# Tuning a nanobody against a P-II nitrogen regulator

The target is a P-II family protein from Nitrososphaerota, one of a group of small signalling proteins that regulate nitrogen metabolism. The binding site covers a helix and neighbouring strands, with charged side chains around a hydrophobic patch.

Target sequence: MKRMEIIIPDRRLHDVSEILKDANTGGMSCYRIEGRGKVKAEAVSVGRGTMRYKPEFIPRTKVEVVVKDEQVEDLIKNLREKLGDNIGGKIFVTDVAMAVDLTTGNREESAI

Starting nanobody: DVQLVESGGGLVQAGGSLGLSCAASGTIYSINLMGWYRQAPGKQREMVATSNDGGTTDYADSAKGRFTISRDNAKNTVYLQMNSLKPEDTAVYYCNYFINQRGRGLQEYWGQGTQVTVSS

Modelled complex:
């Protein structure tokens, strides 16, 4: 099992959700983060528009989902194709040693 | 569960305006994201505007400067004010919510859609 952490702009959350749903993955979680990355923020006006500055941190949504090992490469492929290469997102993949459904007691892939 | 209901669609002449609204009802723990999408016949559904729970809005290029998304958190309602409408804006408009639900995590909900028709 792998945990996927998918960092994307808020406006792309539907695209990620659709791909995960089509892959019949388990439940997903998300929360808003603010991050600094290589994609430059747009300058914003301050002081009645007489000054402009670029924020250091940019709002993003981090989506977390646990998937089967064999799904990871196809999900990455589909996410990259749908999202394109200009959004400044990241995908992190980590091993999951154990999963347990607290309601059923199901374990591992039966828990996700 | 949650139901989303759009309203405000209809027929309008080019250069006119329409206001859309979408109300969510049911068991709602916390709303993460509200948005508007549209789908013209024979085309893919596309994002129009989003509003996150921190007050950040985003717009498709085709909507910038003409459309305004706003929200009423007390009523779980999102709005889309559409000005300077063009025939190309003709589509079914859908509201879309992402809601964190206790015990279920993030869930995606769609409305039934409302038709917007812009005549030339």
């Amino acid at each position: 099992m792998k945990r996927m952490e998918i960092i994307i702009p808020d406006r792309r959350l539907h695209d990620v959700s659709e791909i995960l749903k089509d892959a019949n993955t388990g439940g997903m979680s998300c929360y808003r983060i603010e991050g600094r990355g290589k994609v430059k923020a747009e300058a914003v006006s301050v002081g009645r528009g007489t000054m402009r500055y670029k924020p250091e941190f940019i709002p993003r949504t981090k989506v977390e989902v646990v998937v089967k090992d064999e799904q990871v490469e196809d999900l990455i492929k589909n996410l990259r194709e749908k999202l394109g290469d200009n959004i400044g997102g990241k995908i992190f993949v980590t091993d999951v040693a154990m999963a347990v459904d607290l309601t059923t007691g199901n374990r591992e892939e039966s828990a996700i | 569960d949650v139901q989303l209901v759009e309203s405000g669609g209809g027929l309008v002449q080019a250069g006119g305006s329409l206001g859309l609204s979408c109300a969510a009802s049911g068991t709602i723990y916390s709303i993460n994201l509200m948005g508007w999408y549209r789908q013209a016949p024979g085309k893919q559904r596309e994002m129009v505007a989003t509003s996150n729970d921190g007050g950040t809005t985003d717009y498709a290029d085709s909507a910038k400067g003409r459309f305004t998304i706003s929200r009423d958190n007390a009523k779980n309602t999102v709005y889309l004010q559409m000005n300077s409408l063009k025939p190309e804006d003709t589509a079914v408009y859908y509201c879309n919510y992402f809601i964190n639900q206790r015990g279920r995590g993030l869930q995606e909900y769609w409305g039934q859609g409302t038709q917007v028709t812009v005549s030339s």

All structures and binding changes here are computed predictions, not measurements. Residues are numbered sequentially along each chain, without an antibody numbering scheme.

The nanobody uses all three binding loops, CDR1 to CDR3, and some framework. CDR1 meets the target's Asp10, Leu13 and Cys30. CDR2 faces Asp10, Arg11 and Arg32, while CDR3 covers Leu13, His14, Ser17, Met28 and Cys30. Each step modifies the parent sequence, meaning the best design so far.

## 1. Thr50→Val

Computationally, the binder carrying Thr50→Val binds less well than its parent. In CDR2, Thr50 rests against the target's Arg11. Valine is similar in size but lacks the hydroxyl, and the variant has no reliable docked position. A polar group may suit this charged neighbourhood better.

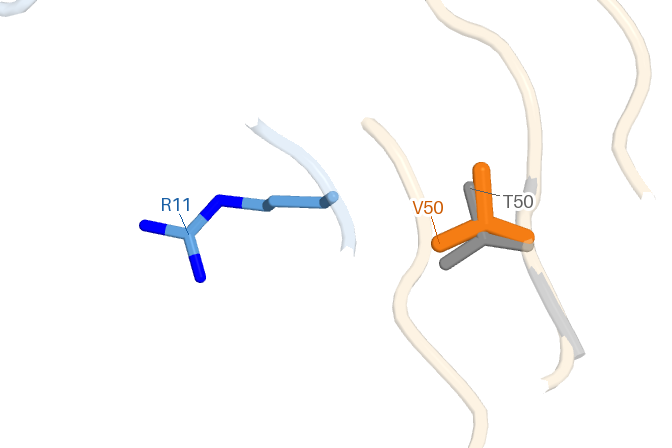
Thr50→Val overlaid on the parent's pose, with the old side chain gray, the new one orange and target Arg11 blue. Here and below, any dashes link polar atoms that lie close in one sampled model; some don't hold up in repeat predictions, and the text doesn't count them.

## 2. Asn100→Leu

Asn100→Leu is predicted to leave the binder holding the target less tightly. Asn100 in CDR3 only grazes the target's Cys30, yet with hydrophobic leucine the complex becomes uncertain. So faint a contact does not explain the loss.

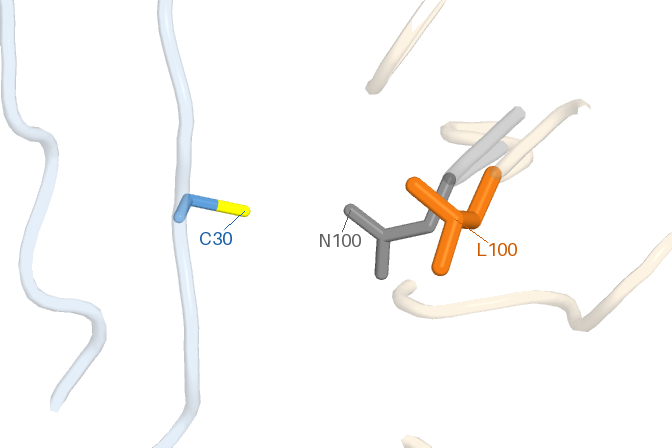
Asn100→Leu beside target Cys30.

## 3. Leu106→Thr

Relative to the parent sequence, Leu106→Thr makes a poorer predicted binder. Leu106 in CDR3 lies against the target's Leu13, Met28 and Cys30, and its backbone hydrogen-bonds to that of Met28. No dependable pose emerges with the smaller, more polar threonine. Reduced hydrophobic contact may be the cost in this sequence.

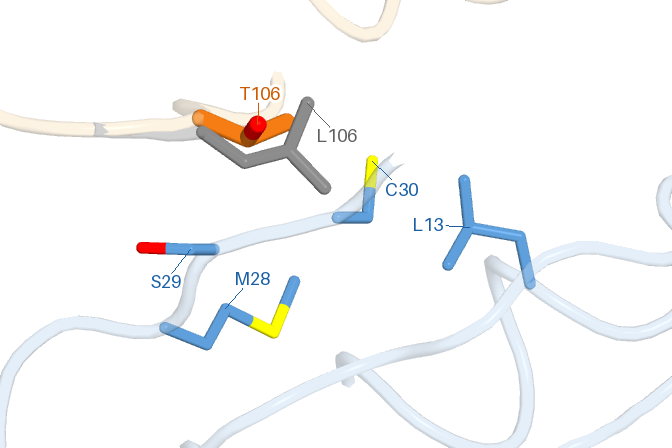
Leu106→Thr overlaid on the parent's pose, with target Leu13, Met28, Ser29 and Cys30.

## 4. Asn96→Pro and Gly105→Ala

With Asn96→Pro and Gly105→Ala, the predicted interface is worse than the parent's. Both sit in CDR3, where Asn96 has no consistent target contact and Gly105 just brushes the target's Met28. The variant cannot be placed reliably. Both substitutions restrict the backbone, so either might distort the loop.

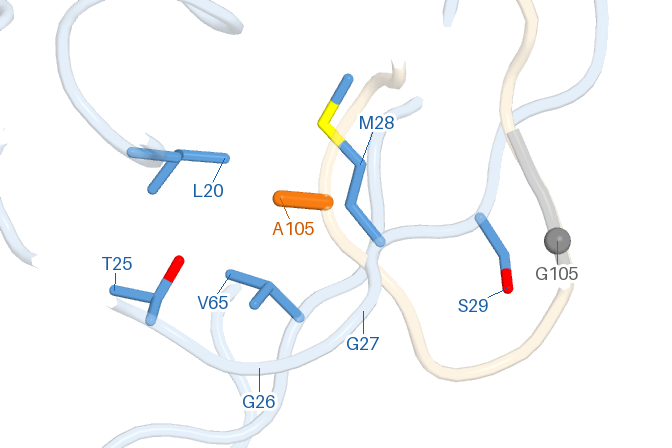
Gly105→Ala overlaid on the parent's pose, with target residues including Gly27, Met28 and Ser29.

## 5. Asn100→Lys

In the calculations, Asn100→Lys compares unfavorably with the parent sequence. A long, positive side chain replaces one that skims the target's Cys30, and the docking becomes unclear. Since leucine also fares poorly, asparagine may help shape CDR3.

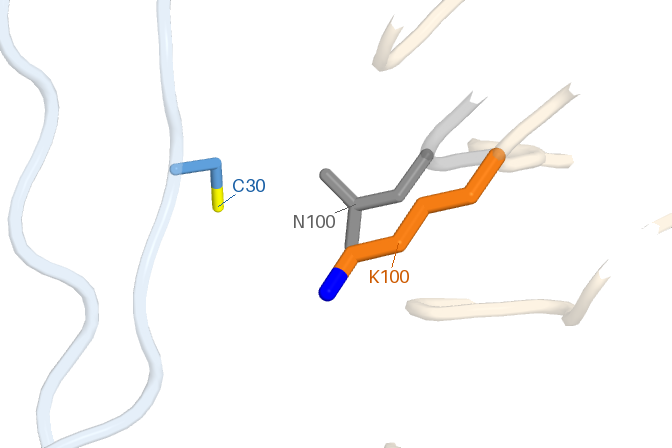
Asn100→Lys beside target Cys30.

## 6. Asn100→Thr and Leu106→Pro

Together, Asn100→Thr and Leu106→Pro are expected to loosen binding. No clear pose remains. Proline lacks a backbone NH and could upset the pairing between binder position 106 and the target's Met28, but the loss of Asn100 may contribute too.

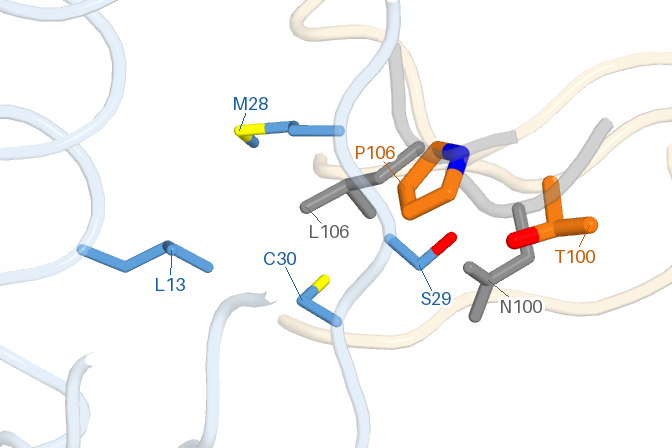
Leu106→Pro and Asn100→Thr with target Leu13, Met28, Ser29 and Cys30.

## 7. Glu108→Arg

Compared with its parent, the Glu108→Arg variant is modelled as a weaker binder. Glu108 in CDR3 hydrogen-bonds to the target's His14 and Ser17, whereas the variant finds no convincing placement. Arginine reverses the charge and replaces hydrogen-bond acceptors with donors, probably a poor match for these partners.

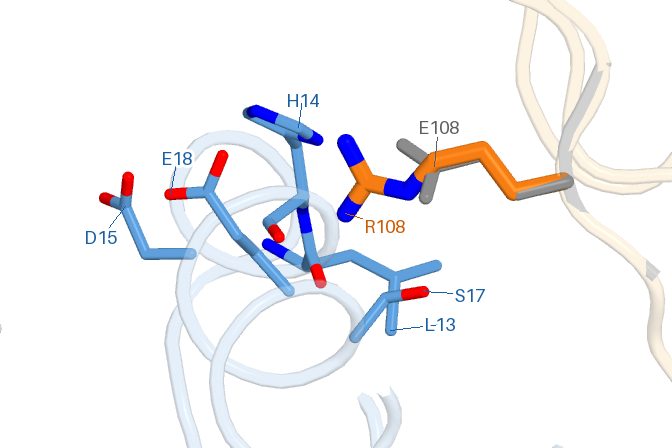
Glu108→Arg overlaid on the parent's pose, with target residues including His14, Ser17 and Glu18.

## 8. Phe98→Gln

The computed interface for Phe98→Gln is worse than the parent's. Phe98 in CDR3 presses against the target's Leu13, His14, Ser17 and Met28. With glutamine the binding mode is unresolved, suggesting that a flexible amide cannot replace a broad hydrophobic ring.

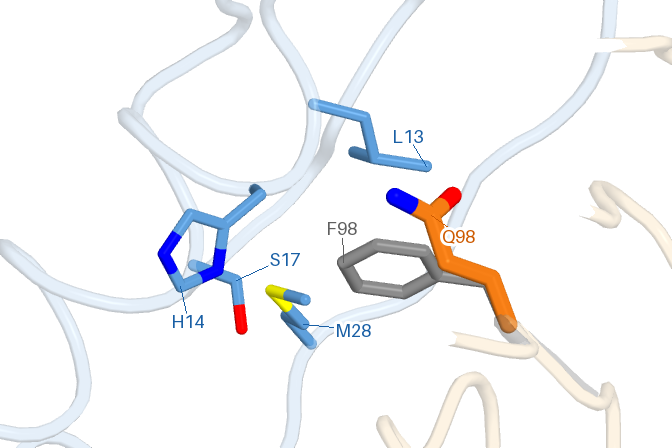
Phe98→Gln overlaid on the parent's pose, with target Leu13, His14, Ser17 and Met28.

## 9. Gly54→Asp

Computationally, the binder carrying Gly54→Asp binds less favorably than its parent. Gly54 in CDR2 lies just within reach of the target's Arg32. Aspartate could in principle pair with that arginine, but no trustworthy complex appears, and the contacts do not say why.

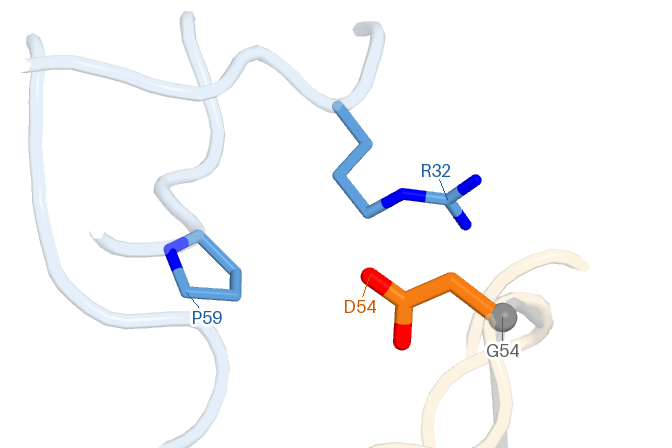
Gly54→Asp overlaid on the parent's pose, with target Arg32 and Pro59.

## 10. Phe98→Val

Phe98→Val is predicted to weaken the binder's hold. Valine keeps the position hydrophobic, yet the pose is again uncertain. It is probably too short to span the target's helix and Met28 as the ring does.

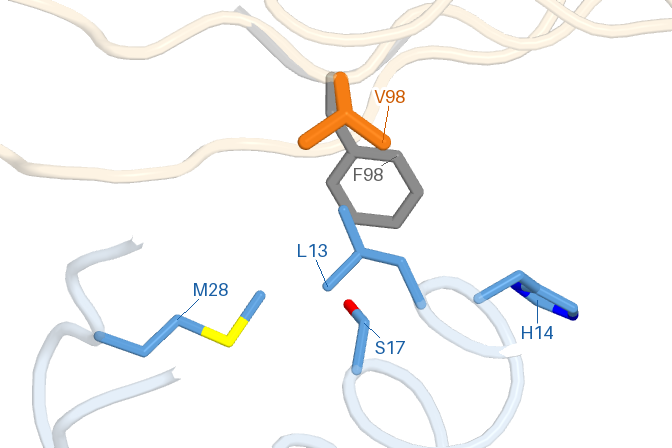
Phe98→Val overlaid on the parent's pose, with target Leu13, His14, Ser17 and Met28.

## 11. Leu33→Phe

Relative to the parent sequence, Leu33→Phe gives a poorer modelled binder. Leu33 in CDR1 fits against the target's Asp10 and Leu13. The variant has no well-defined placement, perhaps because a rigid ring crowds that space.

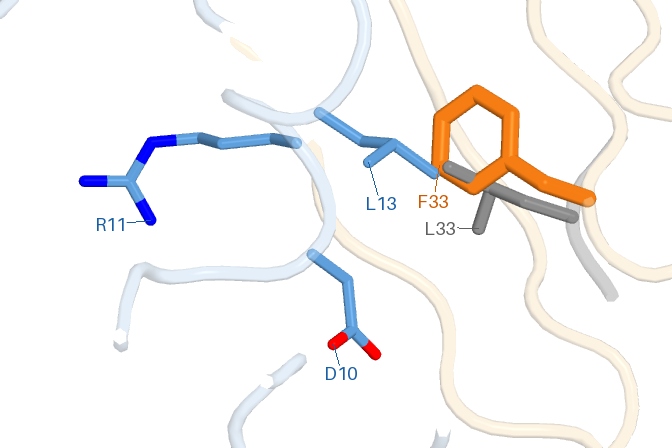
Leu33→Phe with target Asp10, Arg11 and Leu13.

## 12. Thr56→Val

The predicted interface for Thr56→Val is about as good as the parent's. Either side chain at this CDR2 position only brushes the target's Pro59, which may explain the tolerance. Elsewhere, binder Leu106 loses its backbone hydrogen bond to target Met28. With no clear gain, the starting nanobody remains the parent sequence.

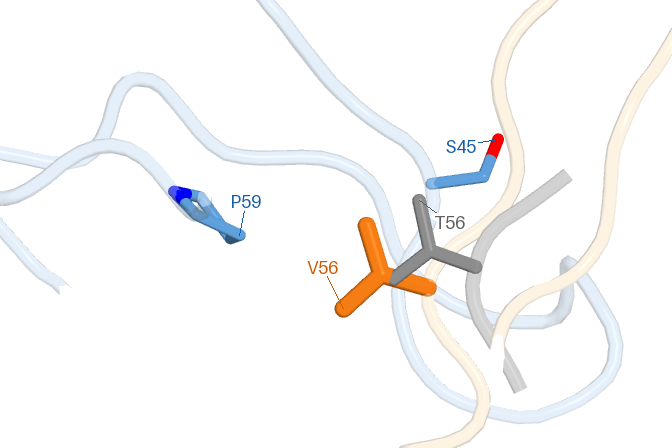
Thr56→Val with target Ser45 and Pro59.

## 13. Asn52→Gln and Phe98→Leu

In the calculations, the binder with Asn52→Gln and Phe98→Leu binds less well than its parent. Asn52 in CDR2 hydrogen-bonds to the target's Asp10, and glutamine may overshoot that partner. Leucine may cover less of the hydrophobic patch than Phe98. The variant docks ambiguously, and the two effects cannot be separated.

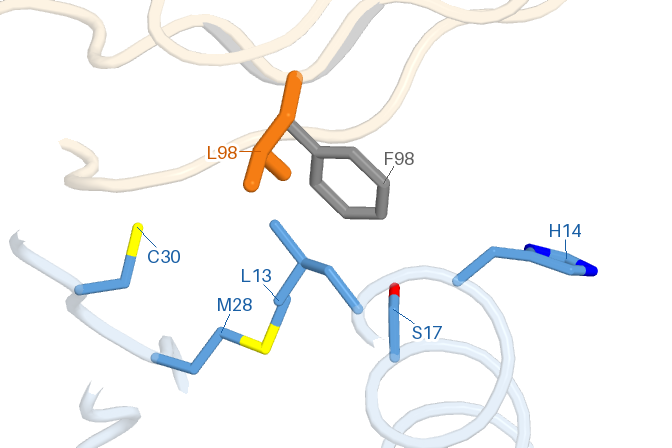
Phe98→Leu overlaid on the parent's pose, with target Leu13, His14, Ser17, Met28 and Cys30.

## 14. Asn52→Ala and Leu106→Thr

Asn52→Ala with Leu106→Thr is predicted to tighten binding, and both are carried forward. Ala52 rests against the target's Asp10 in place of the old hydrogen bond. Thr106 gives up target Leu13 but keeps the backbone pairing with Met28, lies along Met28, Ser29 and Cys30, and adds a hydrogen bond to the Cys30 backbone.

CDR2's contacts with target Arg32 also change: binder Asp53 trades its salt bridge for a backbone hydrogen bond, and Thr56 gains a hydrogen bond.

Leu106→Thr alone is unfavorable in step 3, so Ala52 makes the difference between those two variants, perhaps by letting the binder settle where threonine can reach the strand. Whether Ala52 helps by itself is untested.

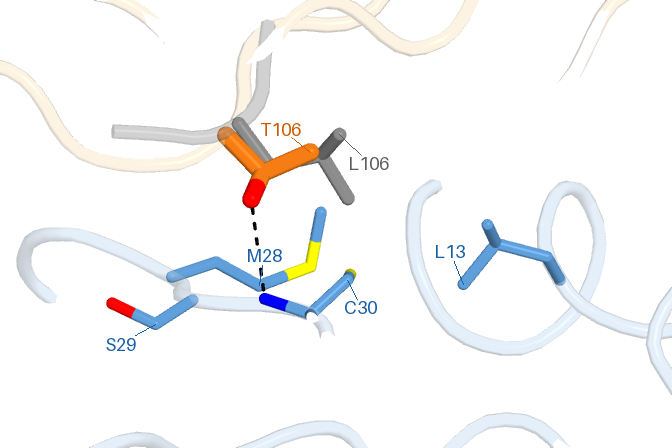
Leu106→Thr with target Leu13, Met28, Ser29 and Cys30.

## 15. Asn96→Lys

Relative to the new parent sequence, Asn96→Lys makes a far poorer predicted binder. Asn96 now lightly touches the target's His14, and with lysine no credible pose is found. The long, charged side chain may be hard to accommodate at the base of CDR3, although the contact alone cannot account for so large a drop.

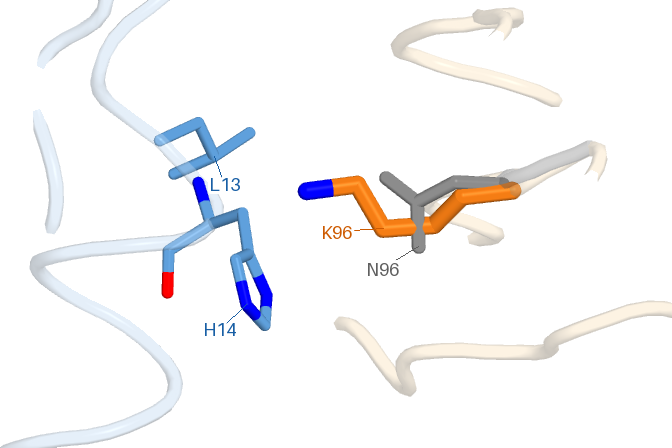
Asn96→Lys overlaid on the parent's pose, with target Leu13 and His14.

## 16. Ala52→Trp and Glu108→Ser

With Ala52→Trp and Glu108→Ser, the computed interface is far worse than the parent's. Tryptophan adds great bulk where alanine meets the target's Asp10, and serine is probably too short to keep glutamate's bonds to target His14 and Ser17. Either could explain why the complex is no longer well defined.

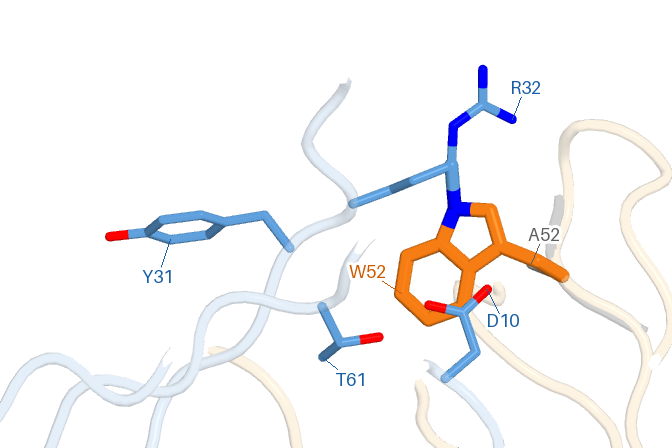
Ala52→Trp with target Asp10, Tyr31, Arg32 and Thr61.

## 17. Asn32→Tyr

Computationally, the binder carrying Asn32→Tyr binds far more favorably and becomes the parent sequence. Before the substitution, Asn32 in CDR1 hydrogen-bonds to the backbone of target Cys30. Tyrosine contacts the target's Leu13, Cys30, Tyr31, Arg32 and Thr61, hydrogen-bonding to Thr61 and the backbones of Tyr31 and Arg32.

A large ring with a polar tip seems well suited to a spot offering both hydrophobic surface and hydrogen-bond partners. The gain comes even though binder Thr56 loses its bond to target Arg32.

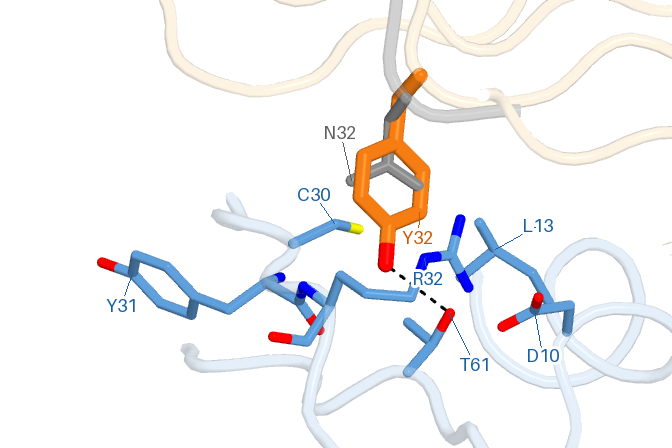
Asn32→Tyr with target Asp10, Leu13, Cys30, Tyr31, Arg32 and Thr61.

## 18. Asp53→Glu and Phe98→Ser

Asp53→Glu with Phe98→Ser is expected to leave binding much weaker. Asp53 in CDR2 now only grazes the target's Arg32, while Phe98 still covers Leu13, His14, Ser17 and Met28. The variant lacks a reliable pose. Losing the ring is a plausible cause, given steps 8 and 10, but neither substitution is tested alone.

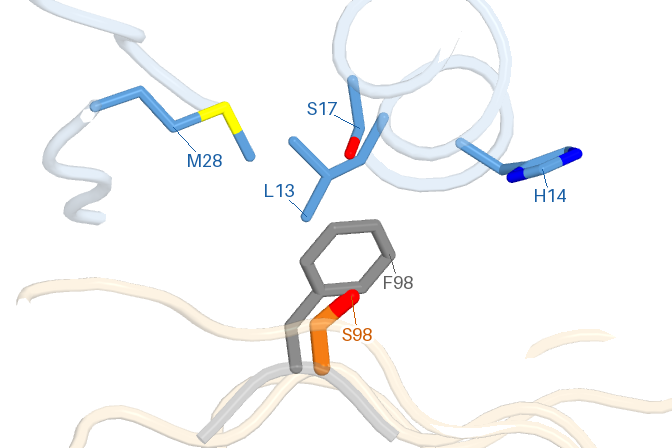
Phe98→Ser with target Leu13, His14, Ser17 and Met28.

## 19. Gly54→Arg

Relative to the parent sequence, Gly54→Arg makes a better predicted binder and is kept. Gly54 has no lasting target contact in this parent, and arginine merely skims the target's Arg32 and Pro59. Nearby, however, binder Thr56 gains backbone and side-chain hydrogen bonds to target Asp10. The benefit may therefore be indirect, through a shift in CDR2.

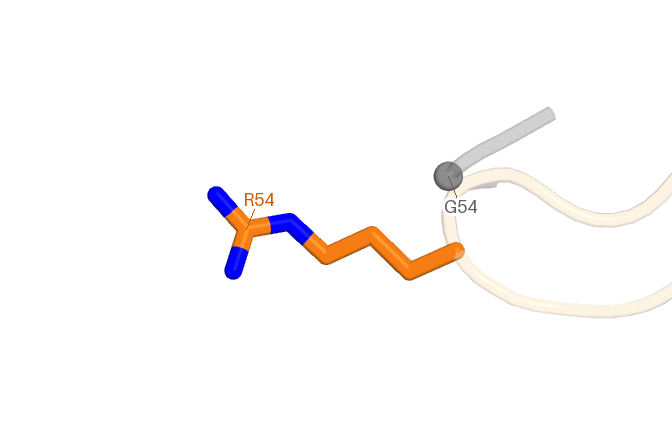
Gly54→Arg, with no target residue near enough to be drawn.

## What this target wants from a binder

The best design combines Asn32→Tyr, Asn52→Ala, Gly54→Arg and Leu106→Thr. Its interface is modelled with confidence, and its predicted binding is far better than the starting nanobody's.

Final sequence: DVQLVESGGGLVQAGGSLGLSCAASGTIYSIYLMGWYRQAPGKQREMVATSADRGTTDYADSAKGRFTISRDNAKNTVYLQMNSLKPEDTAVYYCNYFINQRGRGTQEYWGQGTQVTVSS

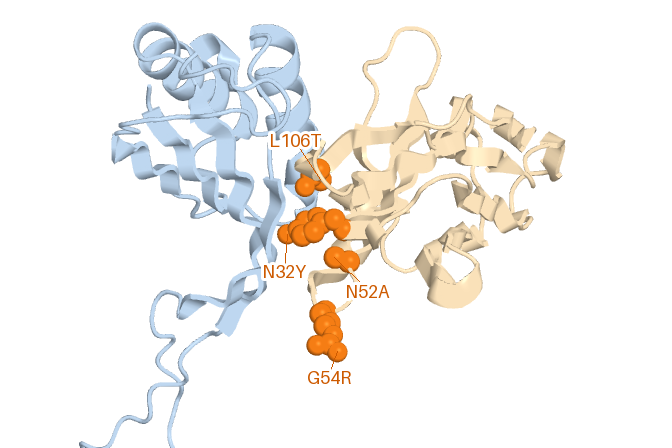
The final complex, with the target pale blue, the binder pale orange and the substituted side chains as orange spheres.

The predictions favor two aromatic anchors on the binder. Phe98 spans the target's helix and Met28, while Tyr32 reaches Leu13 and hydrogen-bonds to the strands. Leu33 adds a medium-sized hydrophobic contact, and framework Tyr37 and Trp110 lean on target His14.

Around these, they favor well-matched polar partners. Binder Glu108 bonds to target His14 and Ser17, and binder Thr56 to target Asp10. Binder Asp58 forms a salt bridge with target Arg11, which also rests on the binder's Met47 and Thr50. A small Ala52 and a strand-bonding Thr106 are favored as a pair, and Arg54 helps from the edge of the interface.

On the binder, the predictions argue against smaller or polar replacements for Phe98, a positive charge at 108 or 96, a ring at 33, valine at 50, aspartate at 54 and the tested replacements for Asn100. Such preferences can depend on the surrounding sequence, as Thr106 shows: it is disfavored alone but favored alongside Ala52.